# Editing an antibody Fv against a VbhA domain protein

The binder covered a mostly helical surface of an antitoxin VbhA domain-containing protein from Rothia, where hydrophobic side chains lay among charged and polar ones.

Target sequence: MSQSDMFDLDKRWPDLFDRLDPAQRRSVIQTLASSWLEGDRPDREDVKDFVDLSCGVISEEEYSRRSLEKARRIEAKNKAEKLS

Starting Fv: VH: EVKLHQSGAELVNPGASVKISCKAPGYSSSGLIIEWVKQRPGHGLEWIGEIIYLNGKTNYNEKFKDKATFTADTSSNTAYMQLSSLTSDDSAVYYCAKFLFMYWGQGTTVTVSS VL: DIELTQSPSSMYASLGERVTITCKASQDINNFLNWFQQKPGKSPKTLIYHASNLIDGVPSRFSGSGSGQDYSLIISSLEFEDMGIYYCLQTYGMSPTFGGGTKLELK

A model of the two together, with the target as the first chain:
Amino acid sequence: MSQSDMFDLDKRWPDLFDRLDPAQRRSVIQTLASSWLEGDRPDREDVKDFVDLSCGVISEEEYSRRSLEKARRIEAKNKAEKLS
Amino acid sequence: EVKLHQSGAELVNPGASVKISCKAPGYSSSGLIIEWVKQRPGHGLEWIGEIIYLNGKTNYNEKFKDKATFTADTSSNTAYMQLSSLTSDDSAVYYCAKFLFMYWGQGTTVTVSS
Amino acid sequence: DIELTQSPSSMYASLGERVTITCKASQDINNFLNWFQQKPGKSPKTLIYHASNLIDGVPSRFSGSGSGQDYSLIISSLEFEDMGIYYCLQTYGMSPTFGGGTKLELK
């Protein structure tokens, strides 16, 4: 995996980035790349939520709520897979 | 590795315009922000602005908004910068860069004759 | 605009010495700082991105550190090929900006 791949998220999901101006797009891409460097792998839902935050479509409180809901969903799925 | 190829050196008269190209080969058409930078001998580096290949949206440094115009051709993966109303202050090496300045073109020298 | 102040503006160093170049931002830039090298007549070559991450193929003697407003590029043991001009660059602001450069010459 090349280092350029973490800066190519707008290629992967071009529809999510369509409304961003160049400065917003740069900010979103480099923030997600920094999460990637910390070991995160943002999926499409993560990217959409962060773009929505960056555009002002959702508040920081709503962004946090969505992030927490996703984390609880993943935890519940992992526990269910363990018991099976 | 991403490799950016810029058009060749230009010797131009004052008052003319010049158009510099920056080609990003292959799959990188969607690594989508191209940055443009000016370097004069002894004056360091100045950011001119940026363009998104796919939709043509631009962000210009205020200093250059009346000097530089960016366009892009998505079918050829080529970005362009036009410099207008050239003066001796425009004599410089101009770079394109990609992936938040991680990769740089080889530069295009513009010389405005006195 | 966010100003970047590099120190020193130039320096001499011997082969094998440890070299430290600093870059101070006029505000917190949240590690969105790159370091690049430029040799005379050549294009810039990025060494470090996001304050501390090495570009693939850059020798491990290069490292970056810092946070907030204060950043450093370190060459652990200077080699002849490391001569040139080093710049910092921030991408945090609406307008990316460059440091003034540090010219590194052999003593």

HC and LC denote the binder's heavy and light chains, each numbered sequentially; residues without either label belong to the target. All structures and binding effects came from a prediction model, and none was measured.

## Variant 1: HC Tyr27→Trp, HC Asn59→Phe, LC Leu54→Lys, LC Thr91→Ser

HC Tyr27 and LC Leu54 made backbone hydrogen bonds to Lys11 and Gln3, respectively. HC Asn59 rested on Pro22, and LC Thr91 hydrogen-bonded to Arg26 and Gln30.

The variant greatly underperformed the starting design in silico. No reliable binding arrangement emerged, so no single edit could be blamed, and the start remained the working design.

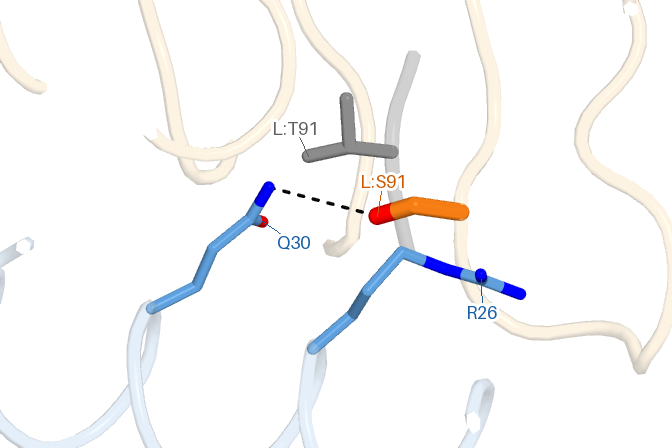
LC Thr91→Ser near Arg26 and Gln30, with the old side chain gray, the new one orange and target residues blue. These views use one predicted model apiece and draw its polar contacts as dashes; the text counts only contacts that most of the models share.

## Variant 2: HC Ser30→Thr, HC Met102→Leu

HC Ser30 lay against Lys11, and HC Met102 against Phe7.

Predicted binding was essentially unchanged, and neither edit was kept. HC Thr30 only brushed Ser4, Asp8 and Lys11, while HC Leu32 gained contact with Lys11. HC Leu102 still met Phe7, suggesting that either hydrophobic side chain could serve there.

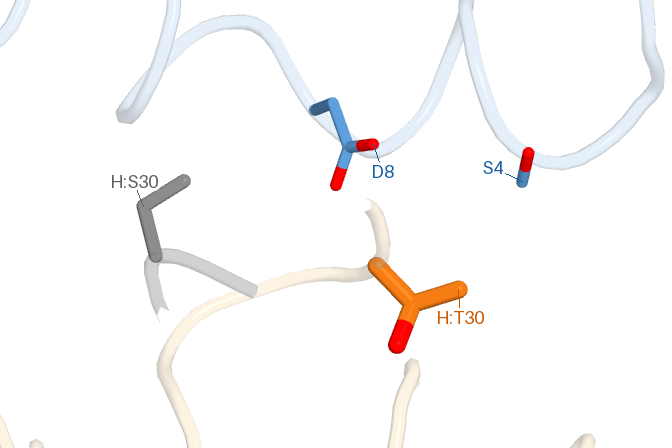
HC Ser30→Thr near Ser4 and Asp8, with the old binder laid onto the new pose.

## Variant 3: LC Phe32→His, LC Tyr92→Lys

LC Phe32 packed against Gln30 and Thr31, while LC Tyr92 grazed Gln30.

The calculation strongly disfavored the pair, which was dropped. The complex was too uncertain to interpret, though losing two aromatic hydrophobic surfaces near Gln30 may have mattered.

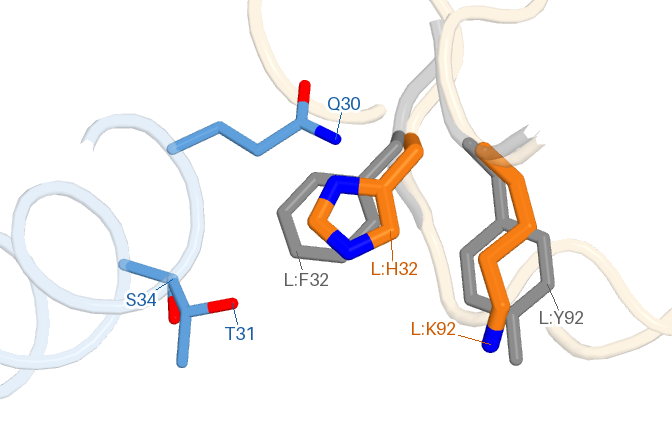
LC Phe32→His and LC Tyr92→Lys near Gln30, Thr31 and Ser34, laid onto the earlier design's pose.

## Variant 4: HC Tyr27→His, HC Leu32→Gly, HC Phe99→Tyr, LC Phe32→Tyr

HC Tyr27's backbone bonded to Lys11, and HC Leu32 skimmed Asp10. HC Phe99 covered Ser4, Phe7 and Asp8; LC Phe32 covered Gln30 and Thr31.

This set came out far behind in the prediction and was discarded. Without a dependable pose, the added hydroxyls could not be judged apart from the other changes.

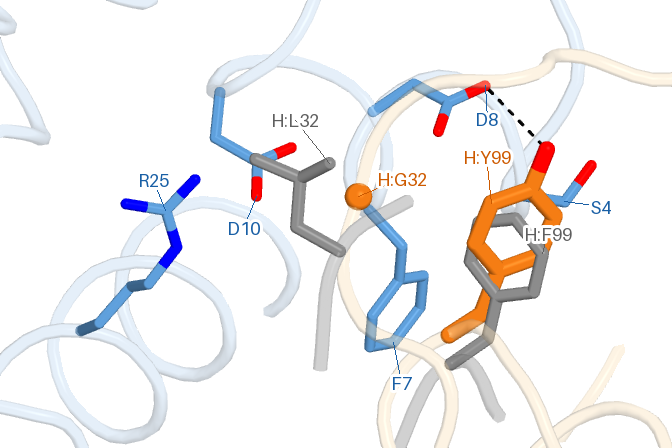
HC Phe99→Tyr and HC Leu32→Gly with Ser4, Phe7, Asp8, Asp10 and Arg25.

## Variant 5: HC Leu32→Asn, HC Leu100→Phe, LC Ile55→Val, LC Asp56→Arg

HC Leu32 sat at the fringe of Asp10, and HC Leu100 contacted Phe7, Arg26 and Gln30. LC Ile55 grazed Gln3, which LC Asp56 held through packing and hydrogen bonds.

The modelled interaction stayed level, so the working design stood. HC Asn32 hydrogen-bonded to Asp10 and HC Phe100 additionally reached Ile29, but LC Arg56 kept only the backbone bond to Gln3. Gains and losses may have cancelled.

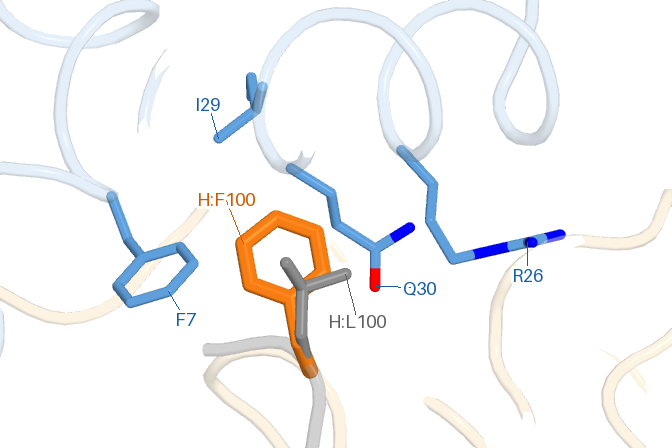
HC Leu100→Phe among Phe7, Arg26, Ile29 and Gln30.

## Variant 6: HC Leu32→Ser

This edit, in CDR-H1, replaced the leucine that scarcely reached Asp10.

It was predicted to boost binding and entered the working design. HC Ser32 hydrogen-bonded to Asp8, and HC Met102 gained contact with Gln3. A small hydroxyl donor probably suited this acidic patch better than a hydrocarbon side chain.

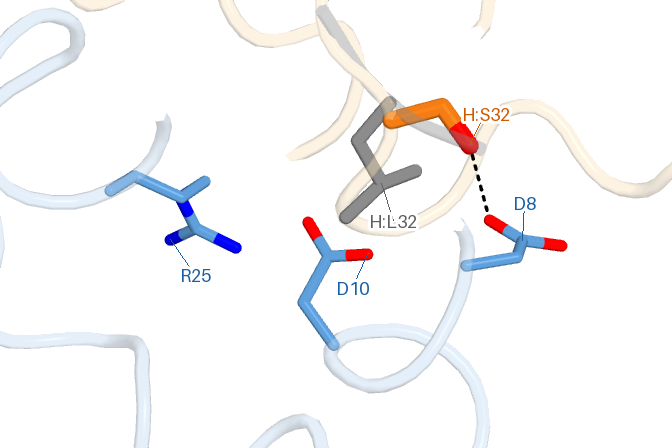
HC Leu32→Ser with Asp8, Asp10 and Arg25.

## Variant 7: LC Met94→Arg, LC Pro96→Ile

In CDR-L3, LC Met94 touched Ala23 and bonded through its backbone to Arg26, against which LC Pro96 packed.

The modelled interaction got stronger, and both edits were carried forward. LC Arg94 preserved methionine's contacts and added a salt bridge to Asp21, while LC Ile96 stayed against Arg26. The charge pair was a plausible contributor, although the edits were not separated.

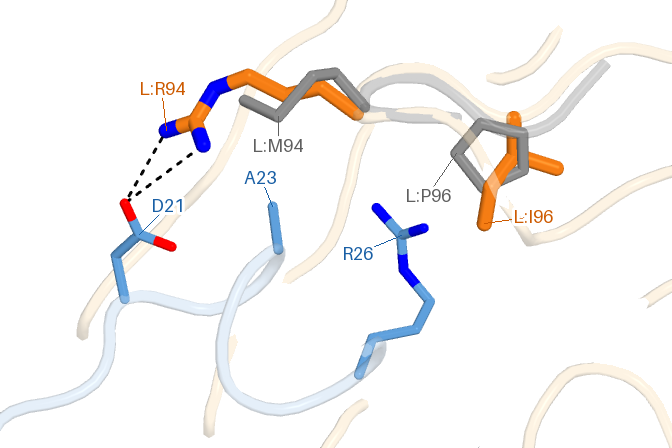
LC Met94→Arg and LC Pro96→Ile with Asp21, Ala23 and Arg26.

## Variant 8: LC Ile96→Leu

The newly installed isoleucine leaned on Arg26; leucine is its isomer, branching farther from the backbone.

The variant underperformed in silico, so isoleucine stayed. LC Leu96 still met Arg26, but contacts shifted elsewhere. HC Tyr103 gained Ser4 and LC Phe32 regained Thr31, while HC Met102 lost Gln3, LC His50 lost Leu37, and LC Asp56 lost a hydrogen bond to Gln3. The altered shape may have repositioned the Fv.

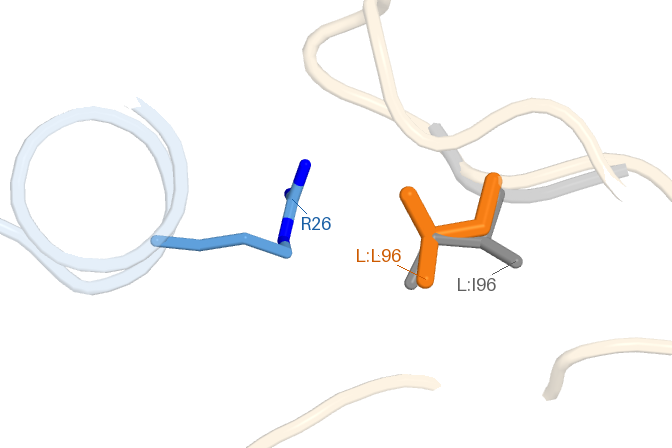
LC Ile96→Leu beside Arg26.

## Variant 9: HC Phe99→Glu, LC Phe32→His

In the working design, HC Phe99 lay against Ser4 and Asp8, and LC Phe32 against Gln30.

The pair was predicted to diminish binding and was set aside. LC His32 retained the Gln30 contact. HC Glu99 still touched Ser4 but brought negative charge close to Asp8, making repulsion a likely, though not isolated, cause.

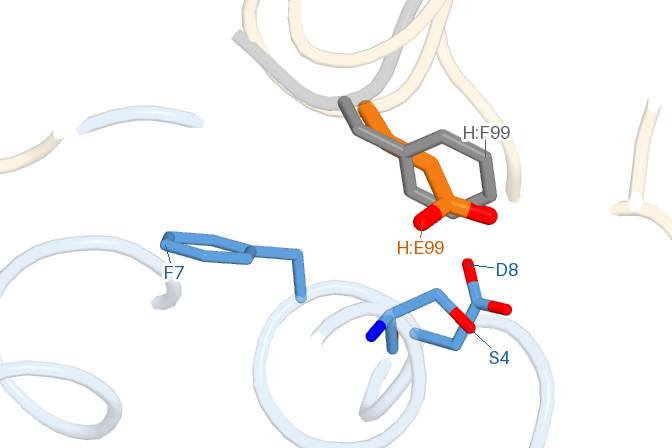
HC Phe99→Glu with Ser4, Phe7 and Asp8.

## Variant 10: HC Ser29→Phe, LC Tyr49→Phe, LC Gly93→Leu, LC Ile96→Glu

HC Ser29 had no steady partner. LC Tyr49, a framework residue, hydrogen-bonded to Gln3 and packed against Gln3, Met6, Phe7 and Leu37. LC Gly93's backbone and LC Ile96's side chain engaged Arg26.

The calculation heavily disfavored this variant, and nothing was retained. It yielded no trustworthy pose; removing the tyrosine hydroxyl or crowding Arg26 could each have contributed.

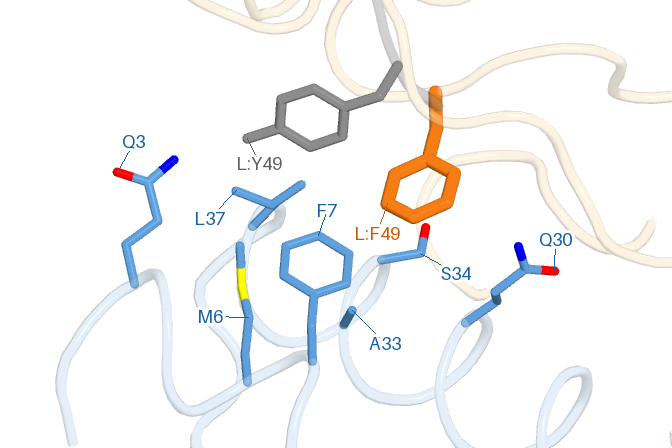
LC Tyr49→Phe with nearby target residues including Gln3, Met6, Phe7 and Leu37.

## Variant 11: LC Tyr92→Asn

This CDR-L3 tyrosine made only glancing contact with Arg26 and Gln30.

The prediction came out about even, and tyrosine remained. LC Asn92 still brushed Gln30, suggesting that the ring contributed little.

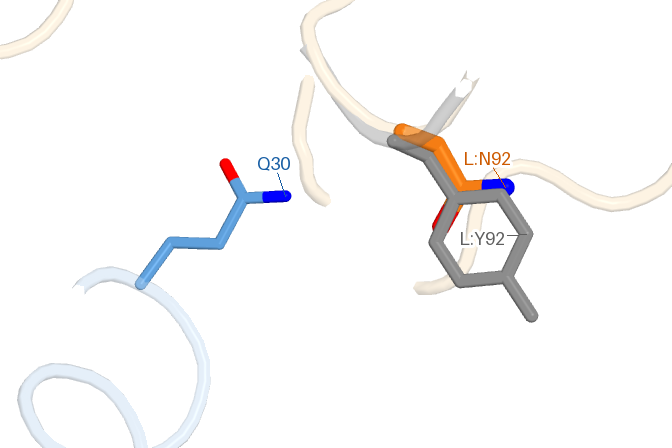
LC Tyr92→Asn beside Gln30.

## Variant 12: HC Tyr27→Phe, HC Lys57→Tyr, LC Phe32→Thr, LC Gly93→Glu

HC Tyr27 no longer had a steady contact. HC Lys57 hydrogen-bonded to the Asp18 backbone and touched Pro22, LC Phe32 met Gln30, and LC Gly93 bonded to Arg26.

The modelled interaction got much weaker, and the working design was unchanged. No credible arrangement was found, leaving the cause unresolved.

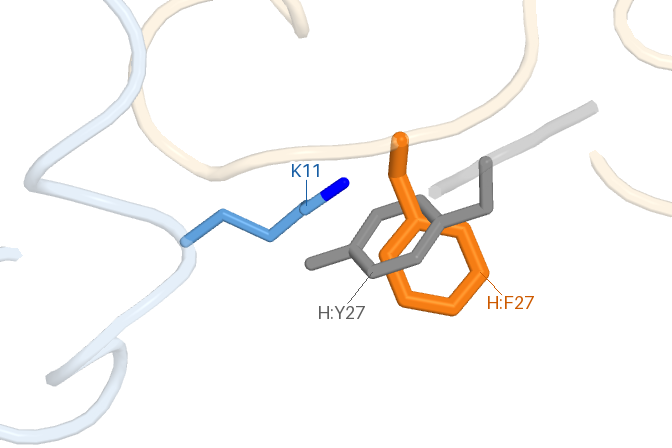
HC Tyr27→Phe near Lys11, laid onto the earlier design's pose.

## Variant 13: HC Ser30→Thr, HC Ile52→Val, HC Leu54→Ser, LC Ile55→Gln

HC Ser30 skimmed Asp8 and Lys11, and HC Ile52 packed against Pro22 and Arg25. HC Leu54 lacked a consistent partner, while LC Ile55 grazed Gln3.

The variant outperformed the working design in silico, and all four edits were adopted. Each new residue kept its predecessor's contact pattern, so the contacts did not explain the gain.

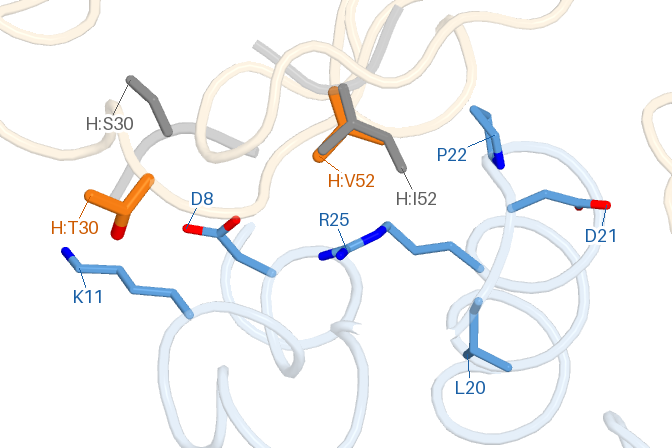
HC Ile52→Val and HC Ser30→Thr with target residues including Asp8, Lys11, Pro22 and Arg25.

## Variant 14: LC Ile96→Trp

This edit put an indole ring where isoleucine packed against Arg26.

It was predicted to diminish binding sharply and was rejected. No convincing complex formed in the model. Tryptophan can stack with arginine, but here it was probably too bulky.

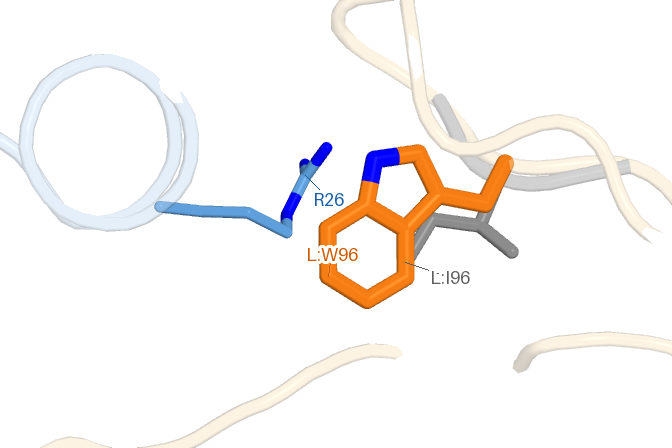
LC Ile96→Trp near Arg26, laid onto the earlier design's pose.

## Variant 15: HC Glu50→Asp, HC Tyr103→Phe, LC Phe32→Leu, LC Gly93→Ala

HC Glu50 touched Pro22 and formed a salt bridge with Arg26. HC Tyr103 brushed Ser4, LC Phe32 met Gln30, and LC Gly93's backbone bonded to Arg26.

These edits fell far behind in the prediction and were not kept. The pose was unreliable, but a shorter acid might have missed Arg26, or alanine might have strained the loop.

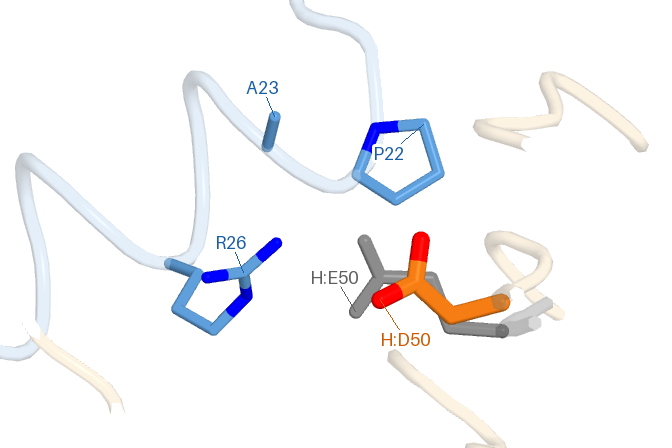
HC Glu50→Asp with Pro22, Ala23 and Arg26.

## The final design and what this target wants

Variant 13, incorporating the edits from variants 6 and 7, was the best overall. It came out far ahead of the start in the prediction, with a moderately confident interface.

Final Fv: VH: EVKLHQSGAELVNPGASVKISCKAPGYSSTGSIIEWVKQRPGHGLEWIGEIVYSNGKTNYNEKFKDKATFTADTSSNTAYMQLSSLTSDDSAVYYCAKFLFMYWGQGTTVTVSS VL: DIELTQSPSSMYASLGERVTITCKASQDINNFLNWFQQKPGKSPKTLIYHASNLQDGVPSRFSGSGSGQDYSLIISSLEFEDMGIYYCLQTYGRSITFGGGTKLELK

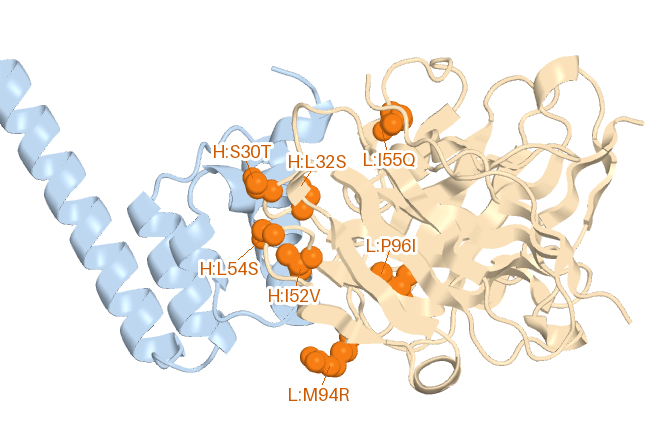
The final complex, target pale blue and binder pale orange, with side chains that differ from the start as orange spheres.

The predictions favored a close fit around Arg26: HC Glu50 supplying negative charge, LC Thr91, Gly93 and Arg94 offering backbone hydrogen bonds, and compact, branched LC Ile96 packing alongside. They also favored a small hydrogen-bond donor at HC 32 facing Asp8 and, less certainly, a positive side chain at LC 94 facing Asp21.

Hydrophobic HC Phe99, Leu100 and Met102 covered Phe7, joined by LC Tyr49, which also reached Gln3, Met6 and Leu37. HC Ile33 and Val52 packed against Arg25, and LC Phe32 against Gln30.

The calculations argued against leucine and especially tryptophan at LC 96, and probably against an acid at HC 99. Every variant replacing LC Phe32 or LC Gly93 was disfavored, but always alongside other edits, so keeping those two was the cautious reading.